# Mutating a minibinder against the flagellar protein FliT

The binder covers a mostly helical surface of FliT, a flagellar protein from Seleniivibrio, where hydrophobic and aromatic side chains lie among charged ones. All structures and outcomes here are computed, from predicted complexes evaluated where the two chains meet, and none is measured.

Target sequence, possibly a single domain: MITVSNILIRKQSCMSQSDFDVLFKQSYEAAKDLITREFDDSFLEKYQNYSFYIDQLVEFLDSVPEKSEHIISQTKNLLAEHKKVLNRLENEKTEIGKKISDKICNEHIRQKYTAKSIQSALLNKKI

Starting binder, 85 residues: MLRRIIRTKKDRKVFLKFLAFFEVGSLSDEELLEVFDEESIEILERIKRALAENSEGSPFLRRQVRKLKVFLDFYRRRLARRASS

Predicted structure:
């Protein structure tokens, strides 16, 4: 029986240019949805899906030594939308918790980490 | 899906709160202890274990486990500091 194992192996080797366009479209549309969606169970499921698309996109970008102008331009557009998703989450934090007497500098390390992964993938380009 | 791993609506609501606070924001001692009571922390510990058990082949899940570990270690330190003061 050809199994889940064979499917997983095939997924690990997904590397075509048309795959970028699909991953980009999925990521971009998912980001736009997250910006406006209700902050409930549906947001969590959509955020997981979004994160999964971003992970695949980053993996693709890391696997390609030369990135076309198209890929670079679209990835920059996605990064801008990702920052809006993060701003949306910041607004939800503010709405939930208001009592602030100190600043704790566990600061946006996680925001920067996700954005840094995308930026690092962009920097991995050939001459 | 996360629904299979974080099985109850209550647990998922606590995880959403964690996502909003840890993924993108800063925390103060007052926010930490006011927003997350002991029940919430027990839920997040349970979530961390469940995610870890299912994290094979999932960078997303491994990241959530790492974030939860950092958060819970930080919470325990702040709680211990308050108890000693």

Helix 1 of the binder and the loop after it lie against target F39, L44, Y47, L89, K93 and I96. The N-terminal loop reaches target Q48, and helix 4 meets Y47, Q48, S51 and D55. Every mutation is made in the binder, starting from the best design so far, which we call the reference.

## L2M

Binder L2, in the N-terminal loop, rests against target L44 and Q48, and its backbone hydrogen-bonds to Q48. L2M is likely a setback. The mutant cannot be placed confidently on the target. Methionine is also hydrophobic, so leucine's branched shape may matter here.

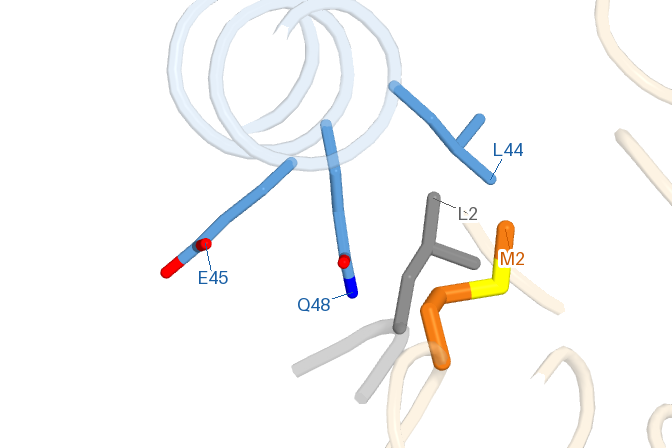
L2M beside target L44, E45 and Q48, with the old side chain gray, the new one orange and target residues blue. The close-ups each come from a single predicted structure, whose polar contacts are dashed; some don't hold up in repeat predictions, and the text doesn't count them.

## E31L

Binder E31, in helix 2, only grazes target K93 and G97. Predicted affinity following E31L turns out higher, and this mutant becomes the reference. L31 settles against G97, the binder shifts, and binder E23 loses its hydrogen bond to target Y47. Glycine leaves an exposed patch of helix, which leucine probably covers better than a charged group does.

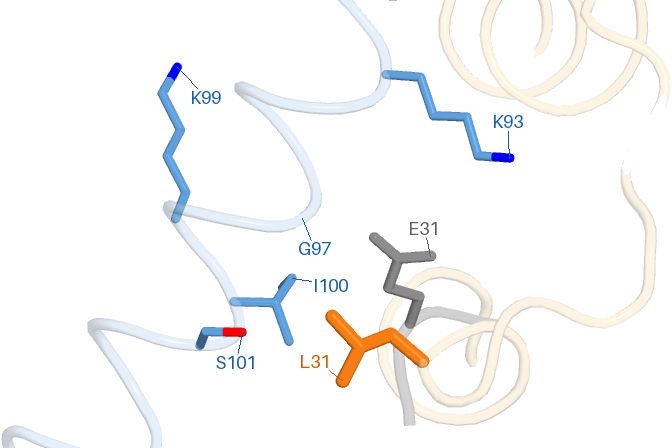
E31L with target K93, G97, K99, I100 and S101.

## L31V

The newly placed L31 lies against target G97. The computed outcome of L31V is a loss of binding, so leucine stays. The binder shifts again, and V31 touches target I100 instead. Hydrophobicity alone seems insufficient: valine is shorter and less favorable in a helix.

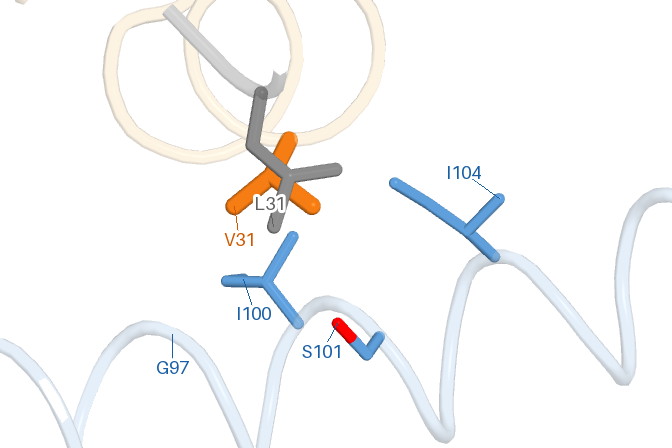
L31V with target G97, I100, S101 and I104.

## L27N

Binder L27, in the loop after helix 1, has no consistent contact with the target. With L27N in place, the target is predicted to be engaged better than by the reference, and the mutation is kept. N27 just brushes target K93, while binder E23 regains its hydrogen bond to target Y47. The benefit may be indirect, with asparagine helping the loop position E23.

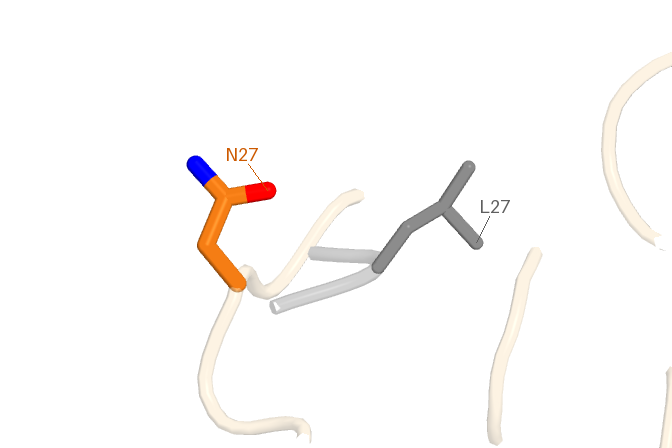
L27N, with the old binder laid onto the new pose and no target residue close enough to draw.

## S85A

Binder S85, the last residue of the chain, makes no lasting target contact. S85A is likely a wash, and the reference stands. Alanine stays clear of the target too, which probably explains the indifference.

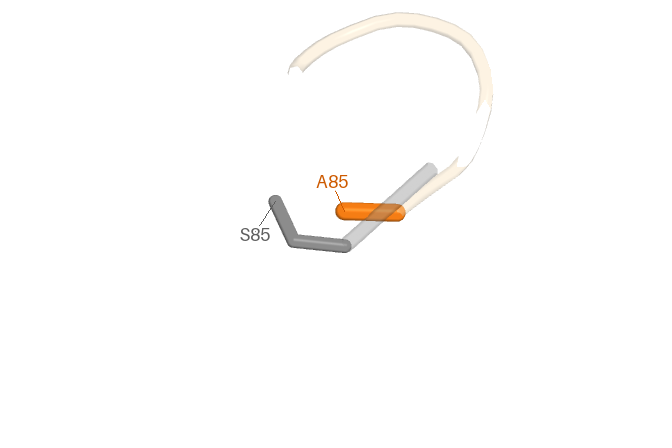
S85A, with no target residue close enough to draw.

## R63Y

Binder R63, in helix 4, hydrogen-bonds to target S51 and forms a salt bridge with D55. Modelled affinity following R63Y turns out much lower. Y63 finds no stable contact with the target. Tyrosine can donate a hydrogen bond, but it lacks the positive charge and flexible reach that presumably suit D55.

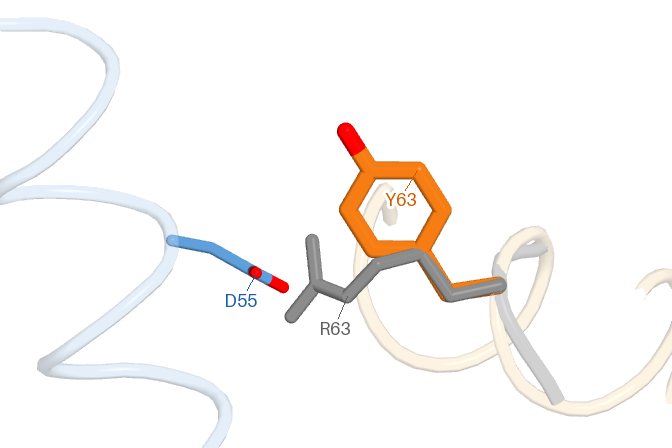
R63Y near target D55, with the old binder laid onto the new pose.

## A20W

Binder A20, in helix 1, sits against target F39 and K93. The predicted outcome of A20W is a large loss of binding.

W20 touches target F39, L44, L89, E92, K93 and I96, and hydrogen-bonds to the L89 backbone, but the binder moves. Binder L2 gives up target Q48 and picks up F52, while binder R12 loses its packing against D41 and gains a salt bridge with E45. The large ring probably wedges the binder out of a better arrangement, so extra contacts at one residue need not help the whole interface.

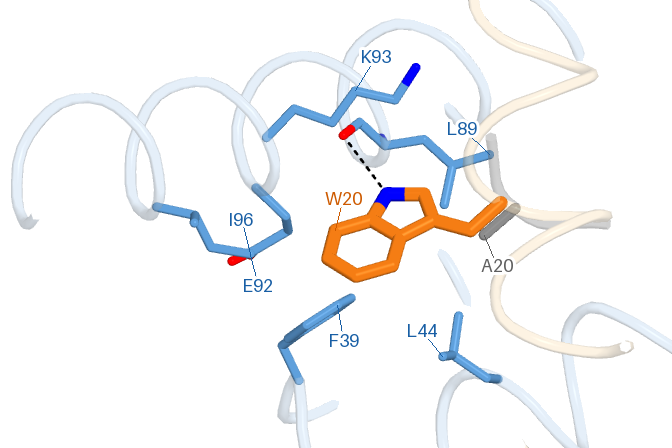
A20W among target F39, L44, L89, E92, K93 and I96, with the old binder laid onto the new pose.

## L16A

Binder L16, in helix 1, nestles among target F39, D40, F43 and L44. With L16A in place, the target is expected to be engaged far worse than by the reference. No reliable binding arrangement emerges. Alanine probably leaves this largely hydrophobic site underfilled.

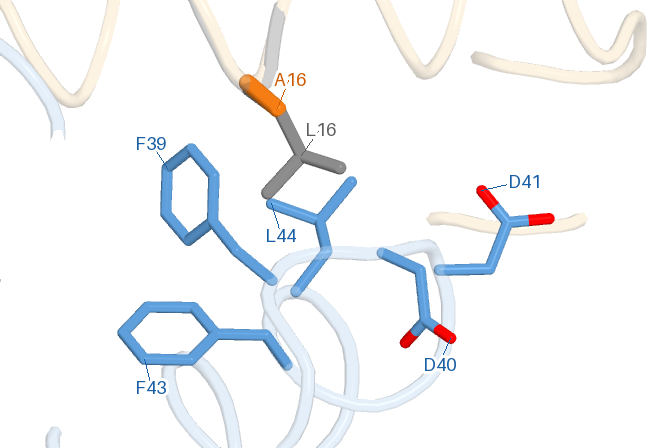
L16A laid onto the earlier design's pose, with target F39, D40, D41, F43 and L44.

## R63G

The reference still has R63, bonded to target S51 and D55. R63G is likely a major setback. The prediction leaves the binder's position uncertain. Glycine removes the charged side chain and may also loosen helix 4.

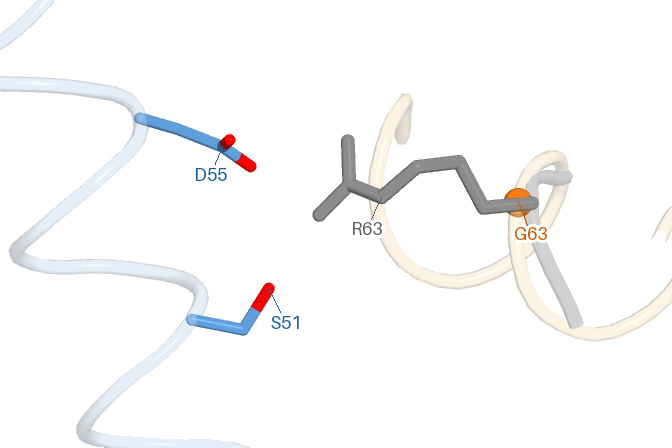
R63G laid onto the earlier design's pose, with target S51 and D55.

## L16V

Here valine replaces the leucine that contacts target F39, D40, F43 and L44. Computed affinity following L16V turns out far lower. The mutant has no dependable placement. Valine keeps the hydrophobic character, but it branches close to the backbone and probably cannot reach as deeply.

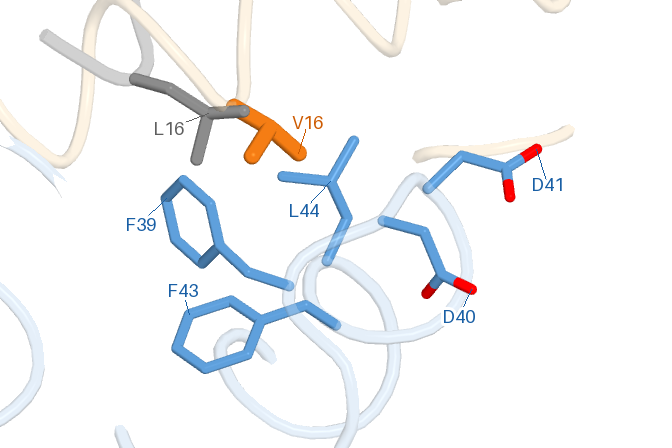
L16V with target F39, D40, D41, F43 and L44.

## L16R

The same leucine, lying against target F39, F43 and L44 as well as the acidic D40, now becomes arginine. The modelled outcome of L16R is a severe loss of binding. Again the complex is poorly defined. Nearby acids apparently do not compensate for putting a charge among hydrophobic side chains.

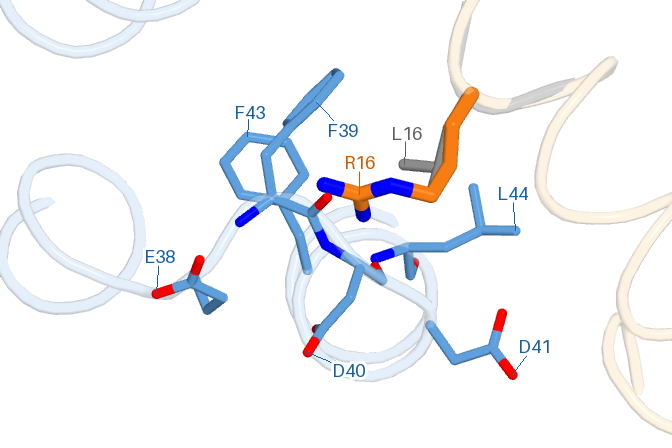
L16R laid onto the earlier design's pose, with target E38, F39, D40, D41, F43 and L44.

## R12K

Binder R12, in helix 1, leans on target D41 and L44 and forms a salt bridge with D41. With R12K in place, the target is predicted to be engaged worse than by the reference. K12 still touches both residues, but the salt bridge is gone. Since the charge is preserved, arginine's longer reach and broad guanidinium group are the likely difference.

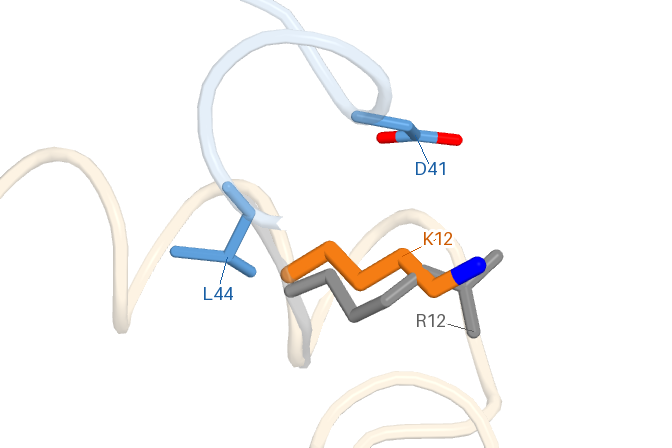
R12K with target D41 and L44.

## F21M

Binder F21, in helix 1, lies against target K93 and I96. F21M is likely a large improvement, and this mutant becomes the reference.

M21 keeps the same partners, and the contacts change elsewhere. The backbones of binder M1, L2 and R3 gain hydrogen bonds to target E45. Meanwhile, binder L2 loses its hydrogen bond to target Q48, R12 comes off L44, and A20 comes off K93. Flexible methionine may let helix 1 seat more comfortably than a rigid ring does, although the local contacts do not explain the gain.

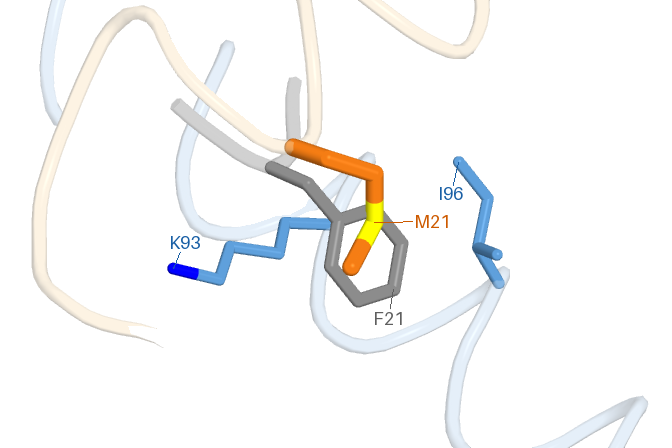
F21M with target K93 and I96.

## L16F

In the new reference, binder L16 contacts target F39, D40 and L44. Predicted affinity following L16F turns out much lower. The mutant cannot be positioned with confidence. With smaller, charged and now bulkier replacements all faring poorly, the site appears to select leucine's particular size and shape.

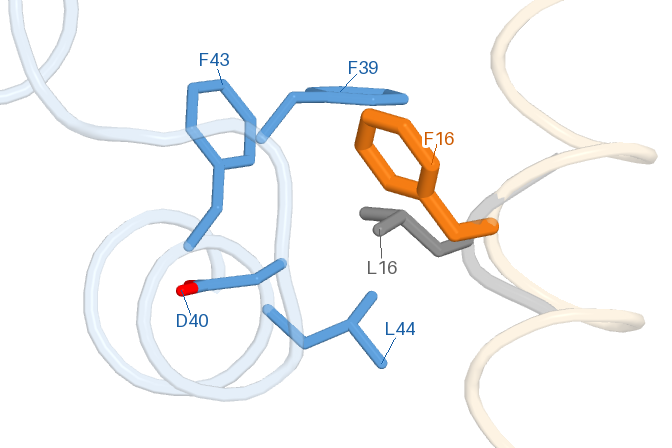
L16F laid onto the earlier design's pose, with target F39, D40, F43 and L44.

## L2K

Binder L2 still rests on target L44 and Q48, and its backbone now hydrogen-bonds to E45. The computed outcome of L2K is a large loss of binding. No trustworthy complex emerges, despite the acidic E45 nearby. Like methionine, lysine lacks leucine's branching, and its charge may further disfavor contact with L44.

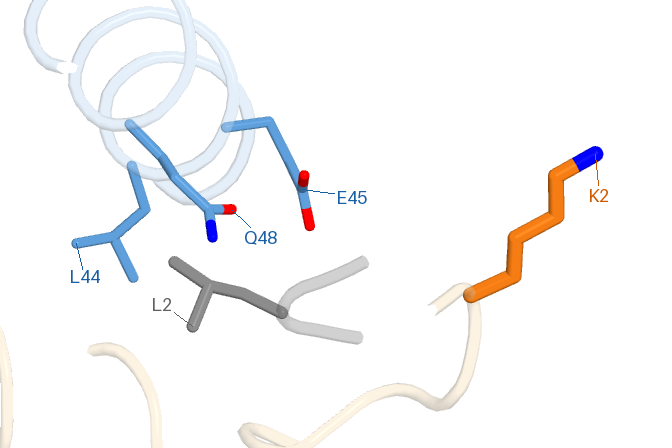
L2K laid onto the earlier design's pose, with target L44, E45 and Q48.

## E23L

Binder E23, just after helix 1, lies against target Y47 and L89 and hydrogen-bonds to Y47. With E23L in place, the target is expected to be engaged far worse than by the reference. L23 touches both residues but cannot make the hydrogen bond, and binder L19 loses contact with Y47. The carboxylate probably helps hold this region against the tyrosine. The bond is not the whole story, however, since E31L came out ahead while losing it.

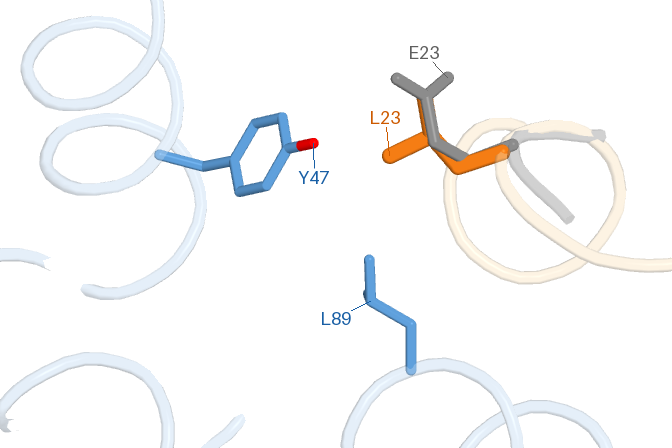
E23L with target Y47 and L89, the old binder laid onto the new pose.

## R63T

In the current reference, binder R63 retains its salt bridge with target D55. R63T is likely a major setback. The binder's placement becomes uncertain. Threonine is polar but short and neutral, and like tyrosine and glycine it cannot supply the charge pairing that seems to matter here.

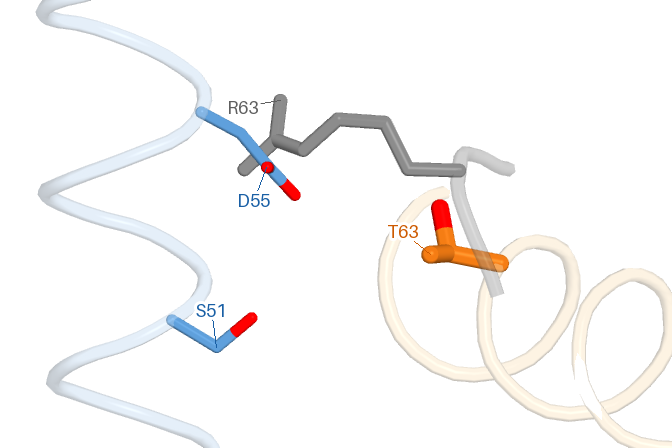
R63T with target S51 and D55.

## The final design

The best design carries F21M, L27N and E31L. It is predicted to bind far better than the starting binder, with a confidently modelled interface.

Final sequence: MLRRIIRTKKDRKVFLKFLAMFEVGSNSDELLLEVFDEESIEILERIKRALAENSEGSPFLRRQVRKLKVFLDFYRRRLARRASS

In this complex, binder N27 hydrogen-bonds to target K93, as do the backbones of V24 and S26. L31 is no longer among the steady contacts, so its contribution may be partly indirect.

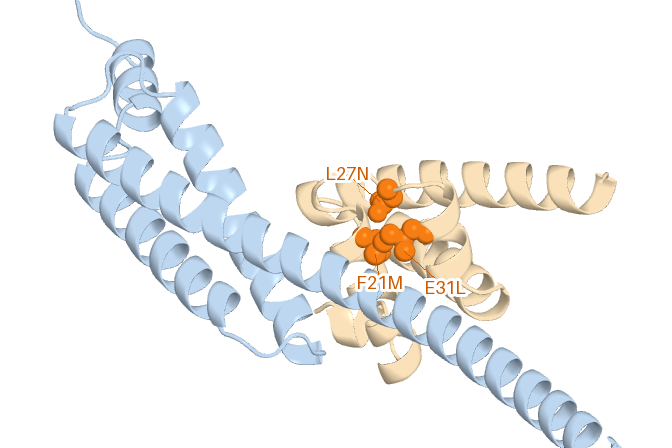
The whole final complex, with the target pale blue, the binder pale orange and the side chains that differ from the start as orange spheres.

## What FliT wants from a binder

The predictions favor closely fitted hydrophobic side chains: leucine at binder position 16 against target F39 and L44, leucine at 2 against L44 and Q48, and a small alanine at 20 beside F39. Against target K93 and I96, they prefer methionine to phenylalanine at 21. Leucine is the best residue tried at 31, and asparagine does better than leucine at loop position 27.

They also favor specific polar partners: arginine at binder position 63 for target D55, arginine at 12 for D41, and glutamate at 23 for Y47. The modelled results argue against adding bulk at 16 or 20, shortening 16 or 31, putting positive charge at 2 or 16, and removing charge at 23 or 63. Even conservative swaps, such as methionine at 2 or lysine at 12, are predicted to weaken binding.